# Nanobody variants against a DksA C4-type domain-containing protein

The target was a DksA C4-type domain-containing protein from Actinomycetes.

Target sequence: MHVPEQIPDHLDFVGRGWHPLLTRLHEQLVAVSPSYSVQQVKEKYGTLRIHLYTGMLRHLNLGNTDWPDPDQAARYKDEDDAARALVHAAEQESARTCEACGNPGVPRDRAWIKTLCDDCAGHR

Starting nanobody, numbered sequentially rather than by an antibody scheme: QLQLVESGGGLVQAGGSLRLSCTASGSTWYMGWFRQGPGKEREFVAVINNEDYVTYYVDSVKGRFTISRDNAKNTLYLQMNSLKSEDTAVYYCAALDLDGPRPEYWGKGTRVTVSS

Folding the sequences together gives this model.
């Protein structure tokens, strides 16, 4: 039986300033998709990028080879919609959160675009 | 009633590439590809949703096959690279449509033959 790898197992792919918002996202996700698993968590162009296996994709990821029945499909649709809204909100919050420390931040135009507060941008 | 029409199958040498298409007569939630090889049961290949385009692939095709879709054209694609003889099968387009009279729909299939 595969144990799902969830957001807490993926915190090290981004700076510690984003760990609290990812931990909150995880708690919200468990409420709507208890068995969700992570396809990818990363930083891209100063914001979080998060891809998950929920609902229908999780059904297939667990080895099922057929389409779900209509009632299951409807429940998976509701699960997917709820999870997507939570991920979107977390990605938007990351665009204004310093990846290094978690204080309010803005995207910085450097060789690698990052969202940082003034203090963390000055130390870099 | 939703209709799915596949195209793009054919004969190709091992190591070669082929691109399958499937046009749906209306919008869909999930679309995917299944295949049935000679003497085998139909098996899942790949799936993609219509909203954020998250994908899932069976392990045997990861890194070789790419599923994509164009919602404006209601068209699903499967790019198949590095083809192997075990990829020989009839490939079926499949879709879920929660708004129609039934949730699942299947195409008639397109044959792919990979020669050594």
């Amino acid at each position: 039986m595969h144990v799902p790898e969830q957001i807490p197992d993926h915190l090290d792919f981004v700076g510690r300033g984003w760990h609290p918002l990812l931990t909150r996202l995880h708690e919200q996700l468990v409420a709507v998709s208890p068995s969700y698993s992570v396809q990818q968590v990363k930083e891209k162009y100063g914001t979080l990028r998060i891809h998950l296996y929920t609902g229908m994709l999780r059904h297939l990821n667990l080895g099922n080879t057929d389409w779900p029945d209509p009632d299951q499909a409807a429940r998976y649709k509701d699960e997917d919609d709820a999870a997507r809204a939570l991920v979107h909100a977390a990605e938007q919050e990351s665009a204004r959160t310093c990846e290094a420390c978690g204080n309010p931040g803005v995207p910085r135009d450097r060789a690698w675009i990052k969202t940082l507060c003034d203090d963390c941008a000055g130390h870099r | 009633q939703l209709q799915l029409v596949e195209s793009g199958g054919g004969l190709v040498q091992a190591g070669g590439s082929l691109r399958l298409s499937c046009t749906a007569s209306g919008s869909t939630w999930y679309m995917g590809w299944f295949r049935q090889g000679p003497g085998k049961e139909r098996e899942f290949v790949a799936v993609i949703n219509n909203e954020d385009y998250v994908t899932y692939y069976v392990d045997s095709v990861k890194g070789r096959f790419t599923i994509s879709r164009d919602n404006a054209k209601n068209t699903l694609y499967l790019q198949m690279n590095s083809l192997k003889s075990e990829d020989t099968a009839v490939y079926y387009c499949a879709a879920l449509d929660l708004d129609g009279p039934r949730p699942e729909y299947w195409g008639k299939g397109t044959r792919v033959t990979v020669s050594s």

All structures, and all verdicts on whether binding rose, fell or held steady, were computed rather than measured.

## 1. T55S

T55S left predicted binding about the same and was not kept. Binder T55 had no consistent partner, whereas serine made a backbone hydrogen bond to target Q39. Binder V54 also gained contact with target H51 and Y53, while binder L96 lost target P68, for no net benefit.

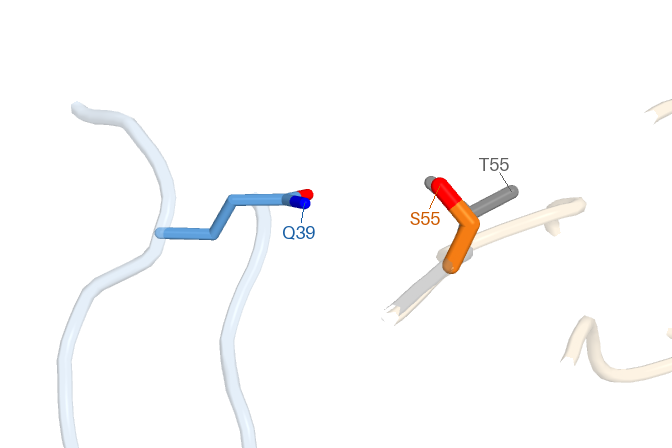
T55S beside target Q39, with the old side chain gray, the new one orange and target residues blue. These views use one predicted model apiece and draw its polar contacts as dashes; only those that persist from model to model count as bonds in the text.

## 2. Y30F + L96F

Y30F + L96F was a poorer predicted binder, so the parent stayed. Both original residues had rested against target M56 and W67, with L96 also reaching target P68. The candidate could not be placed reliably, leaving it unclear whether the lost hydroxyl or the added bulk mattered.

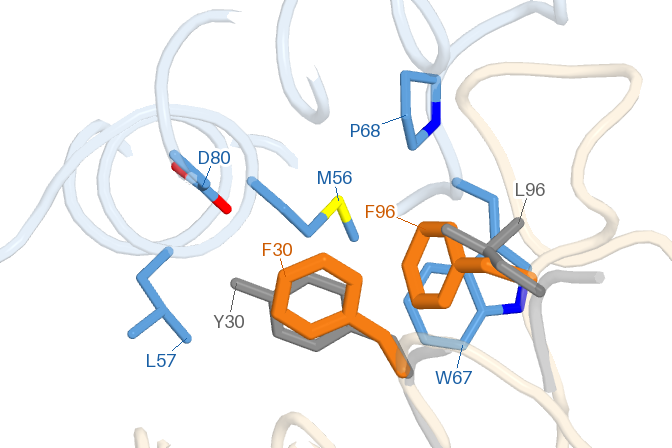
Y30F + L96F laid onto the parent's pose, near target M56, W67, P68 and D80.

## 3. G32Y + L98Y

G32Y + L98Y was expected to reduce affinity and was dropped. Binder G32 had no regular contact, while L98 lay against target A73 and K77 on a helix. Either new ring might have caused crowding, but there was no trustworthy pose to check.

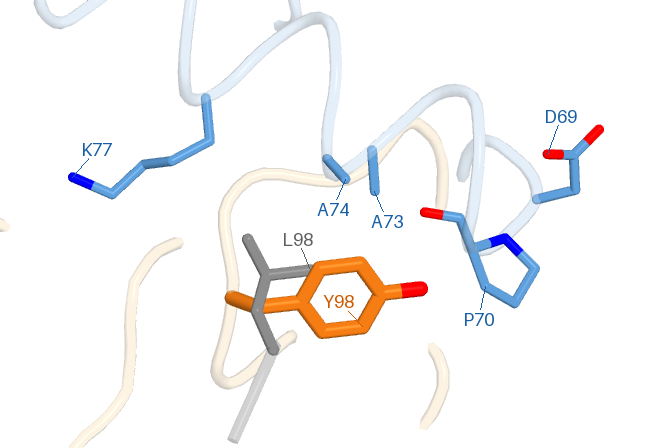
L98Y overlaid on the parent's pose, with target P70, A73, A74 and K77.

## 4. N50S + V54I

N50S + V54I was predicted to stabilize the complex and became the parent. Binder position 50 had no lasting contact before or after. V54 had only grazed target L57, whereas isoleucine, one carbon larger, settled against both L57 and H51. That fuller packing may have helped, although neither replacement was tested alone.

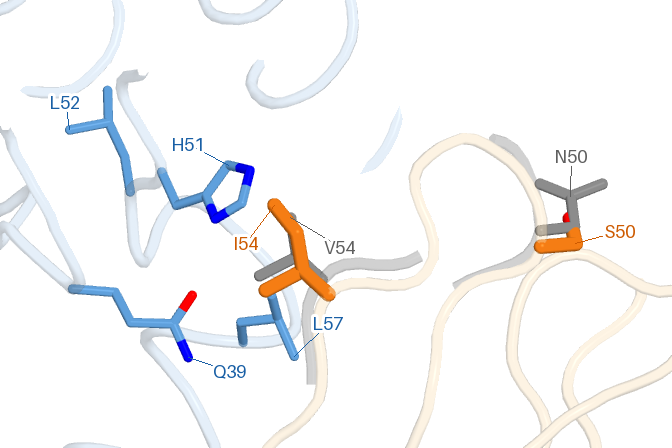
N50S + V54I with target Q39, H51, L52 and L57.

## 5. D52E

D52E gave a poorer predicted binder and was set aside. Binder D52 had formed a salt bridge with target R84. Glutamate kept the charge but added a methylene, which suggested that length mattered here, though the candidate's pose was too uncertain to show how.

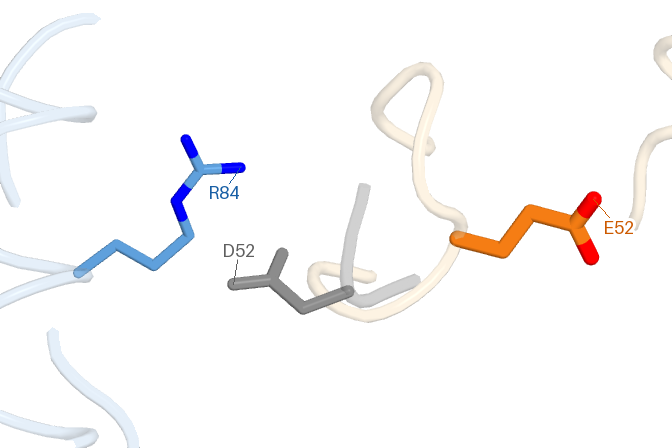
D52E beside target R84.

## 6. N49D + A95I

N49D + A95I was predicted to destabilize the complex severely, and the parent stood. Binder N49 had only brushed target R84, as A95 had target W67. No dependable pose emerged, and such faint original contacts did not explain so large a loss.

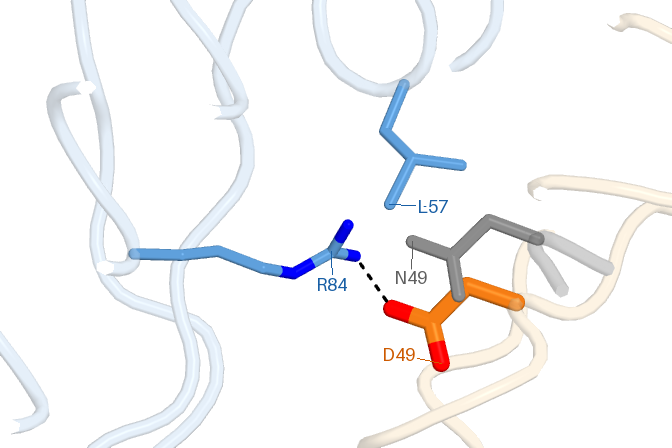
N49D with target L57 and R84.

## 7. S50T + P103L

Expected to enhance affinity, S50T + P103L was carried forward. Binder position 50 still had no steady partner. P103 had touched target P70, and leucine extended that contact to target A73, while binder E51 stopped packing against target R84. Covering more nonpolar helix surface was a plausible benefit, but could not be separated from the threonine's effect.

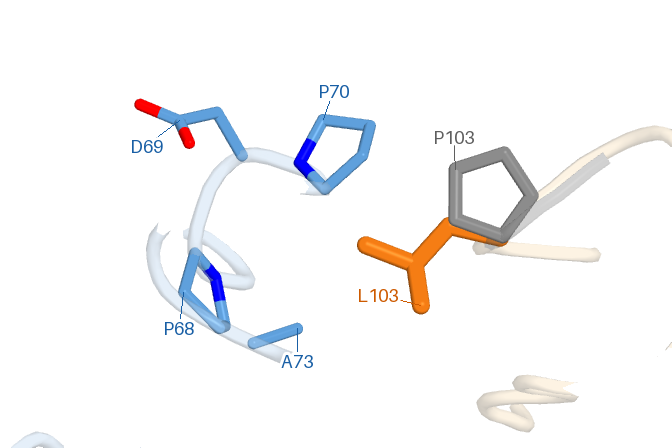
P103L with target P68, D69, P70 and A73.

## 8. Y56R + L98V

Y56R + L98V was a poorer predicted binder and went no further. Binder Y56 had lain against target Y53, L60 and N61, hydrogen bonding to the last; arginine retained only the N61 interactions. The shorter valine kept target K77 but lost A73, and the salt bridge from binder E51 to K77 also disappeared. Reduced nonpolar contact at either position could have contributed.

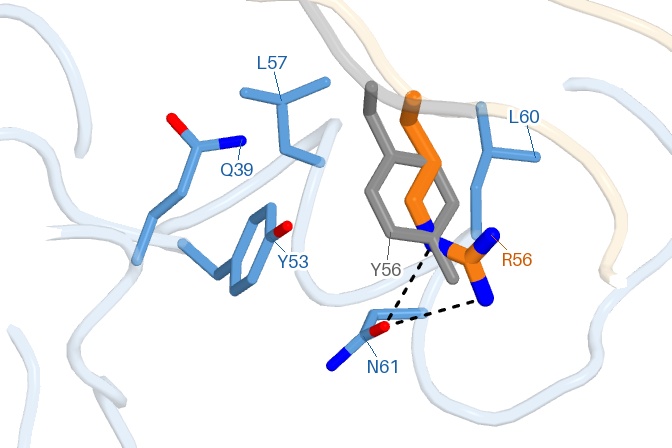
Y56R among target Y53, L57, L60 and N61.

## 9. T28I + G100D

T28I + G100D made a better predicted binder, which took over as parent. Neither position contacted the target consistently, before or after. Elsewhere, binder W29, Y30 and F34 gained packing with target D80, W67 and D66, respectively, while contacts with target A73 and a salt bridge to target K77 were lost. The benefit may have been indirect, perhaps through loop shape.

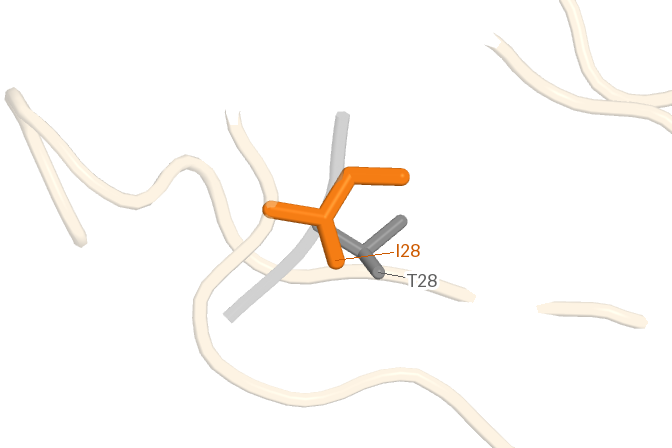
T28I, with no target residue near enough to draw.

## 10. D52E + Y56N

Affinity was expected to fall with D52E + Y56N, so neither was kept. Binder E52 preserved the salt bridge to target R84. Asparagine, however, only skimmed target L57, L60 and N61, giving up the tyrosine's broad packing and its hydrogen bond. Losing the ring probably hurt, but D52E had already been unfavorable alone.

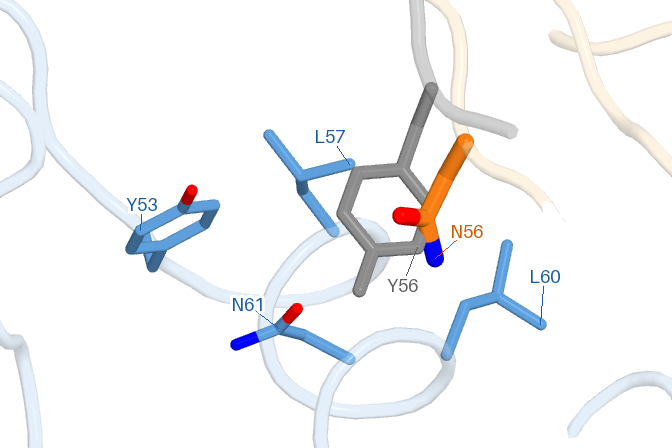
Y56N with target Y53, L57, L60 and N61.

## 11. W29V

W29V was a far poorer predicted binder and was discarded. The tryptophan had spanned target M56, Y76, K77 and D80, and valine held none of them. Binder F44 also lost its backbone hydrogen bond to target T65. A few contacts formed elsewhere, but apparently could not replace a broad ring anchoring the binder against the helix.

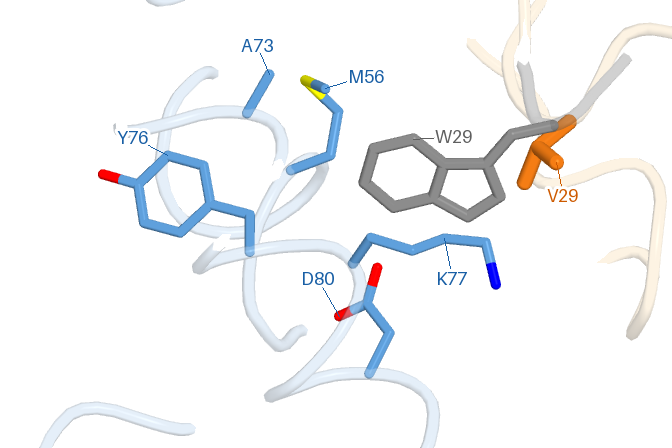
W29V with target M56, A73, Y76, K77 and D80.

## 12. E51G + E104S

Predicted affinity was essentially unchanged by E51G + E104S, and the parent remained. Binder E51 had formed a salt bridge with target R84 while sitting near the like-charged target D81, so glycine may have removed an attraction and a repulsion together. Serine kept little of E104's contact with target W67, suggesting that contact was dispensable.

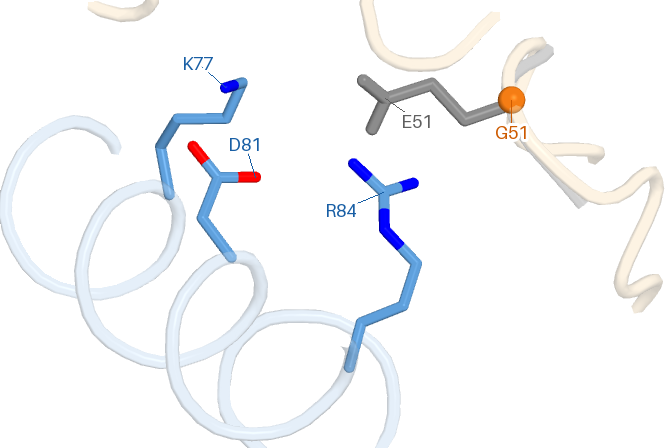
E51G near target K77, D81 and R84.

## 13. L96N

L96N was predicted to destabilize the complex and was not adopted. Asparagine still touched target W67, as leucine had, and even added a hydrogen bond to it. However, binder R42 lost its salt bridge to target D66, among other shifts. The new bond may not have repaid the cost of stripping water from an amide beside an aromatic ring.

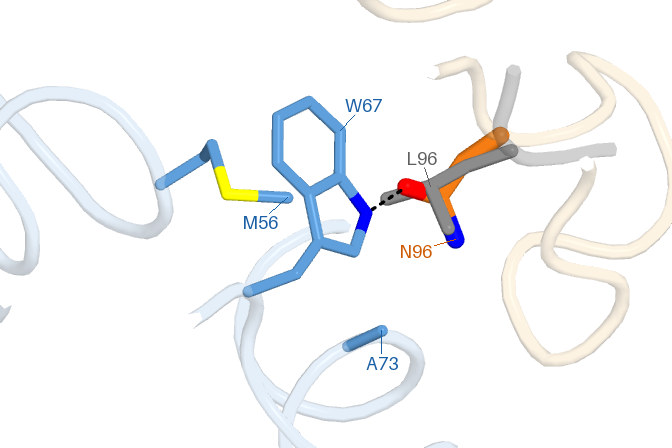
L96N with target M56, W67 and A73.

## 14. Y30R

Y30R was expected to enhance affinity, and this candidate became the parent. Tyrosine had contacted target M56, L57 and W67. Arginine kept M56 and W67 and added a salt bridge to target D80, while binder V47, N49 and I54 picked up L57. Its long hydrocarbon stem and charged tip seemed to suit this mixed surface, despite the positive target R84 nearby.

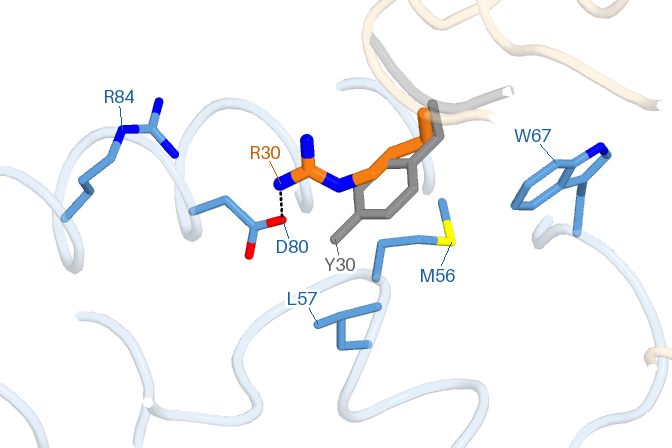
Y30R among target M56, L57, W67, D80 and R84.

## 15. Y56W + P101N

A large drop in affinity was predicted for Y56W + P101N, which was rejected. Binder Y56 had fitted against target Y53, L60 and N61, and binder P101 against target A73, A74 and K77. Tryptophan might have been too bulky, or losing proline might have loosened the loop; without a credible pose, the cause stayed open.

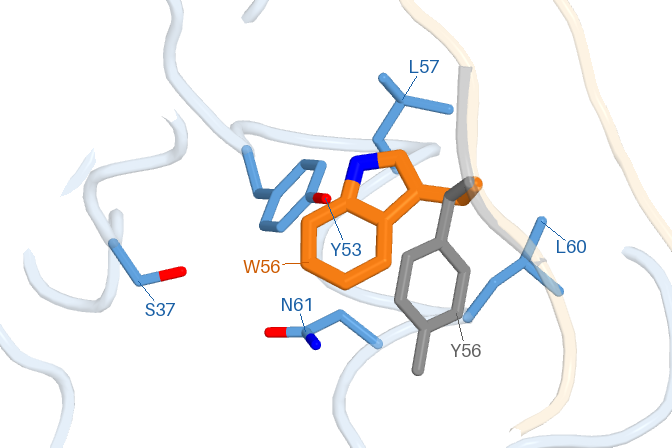
Y56W superimposed on the parent's pose, with target Y53, L57, L60 and N61.

## 16. I54V + L96V

I54V + L96V roughly preserved predicted affinity and did not displace the parent. Binder V54 retained target H51 and L57 and added Y53, while binder V96 still met target W67. Isoleucine's extra carbon therefore seemed unnecessary in this setting.

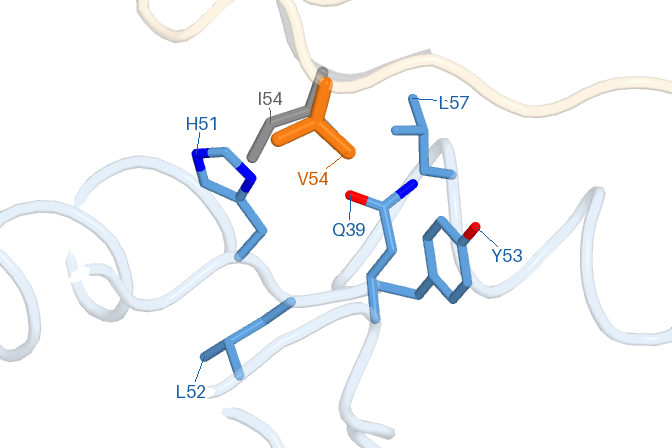
I54V with target Q39, H51, Y53 and L57.

## The best design and what the target wants

Candidate 14 was the best overall, a far better predicted binder than the start, with a confidently modelled interface. Relative to the start, it carried T28I + Y30R + N50T + V54I + G100D + P103L.

Final sequence: QLQLVESGGGLVQAGGSLRLSCTASGSIWRMGWFRQGPGKEREFVAVINTEDYITYYVDSVKGRFTISRDNAKNTLYLQMNSLKSEDTAVYYCAALDLDDPRLEYWGKGTRVTVSS

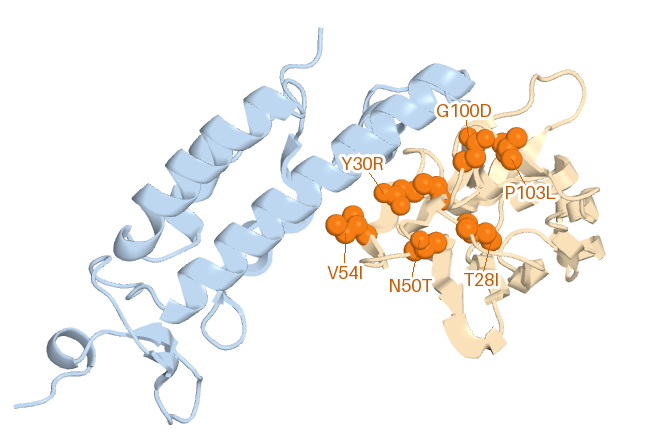
The final complex, with the target pale blue, the binder pale orange and side chains differing from the start as orange spheres.

The predictions most clearly favored a large aromatic at binder position 29, against target M56, Y76, K77 and D80, and arginine at 30, combining packing with a salt bridge to D80. Around target W67, which binder F34, V47, A94 and W106 also contacted, they preferred an aliphatic residue at 96.

With less certainty, since the evidence came from paired replacements, they favored tyrosine at binder position 56, against target Y53, L60 and N61, and accepted isoleucine or valine at 54. Binder I28, T50, D100 and L103 accompanied gains without earning individual credit, while E51 and E104 could be replaced together at little cost.

The binder changes to avoid, by these predictions, were shrinking W29, making L96 polar and lengthening D52. Every pair that replaced Y56 or L98 also fared worse, as did Y30F + L96F and N49D + A95I. An extra hydrogen bond, as at 55 or 96, was not enough to improve predicted binding.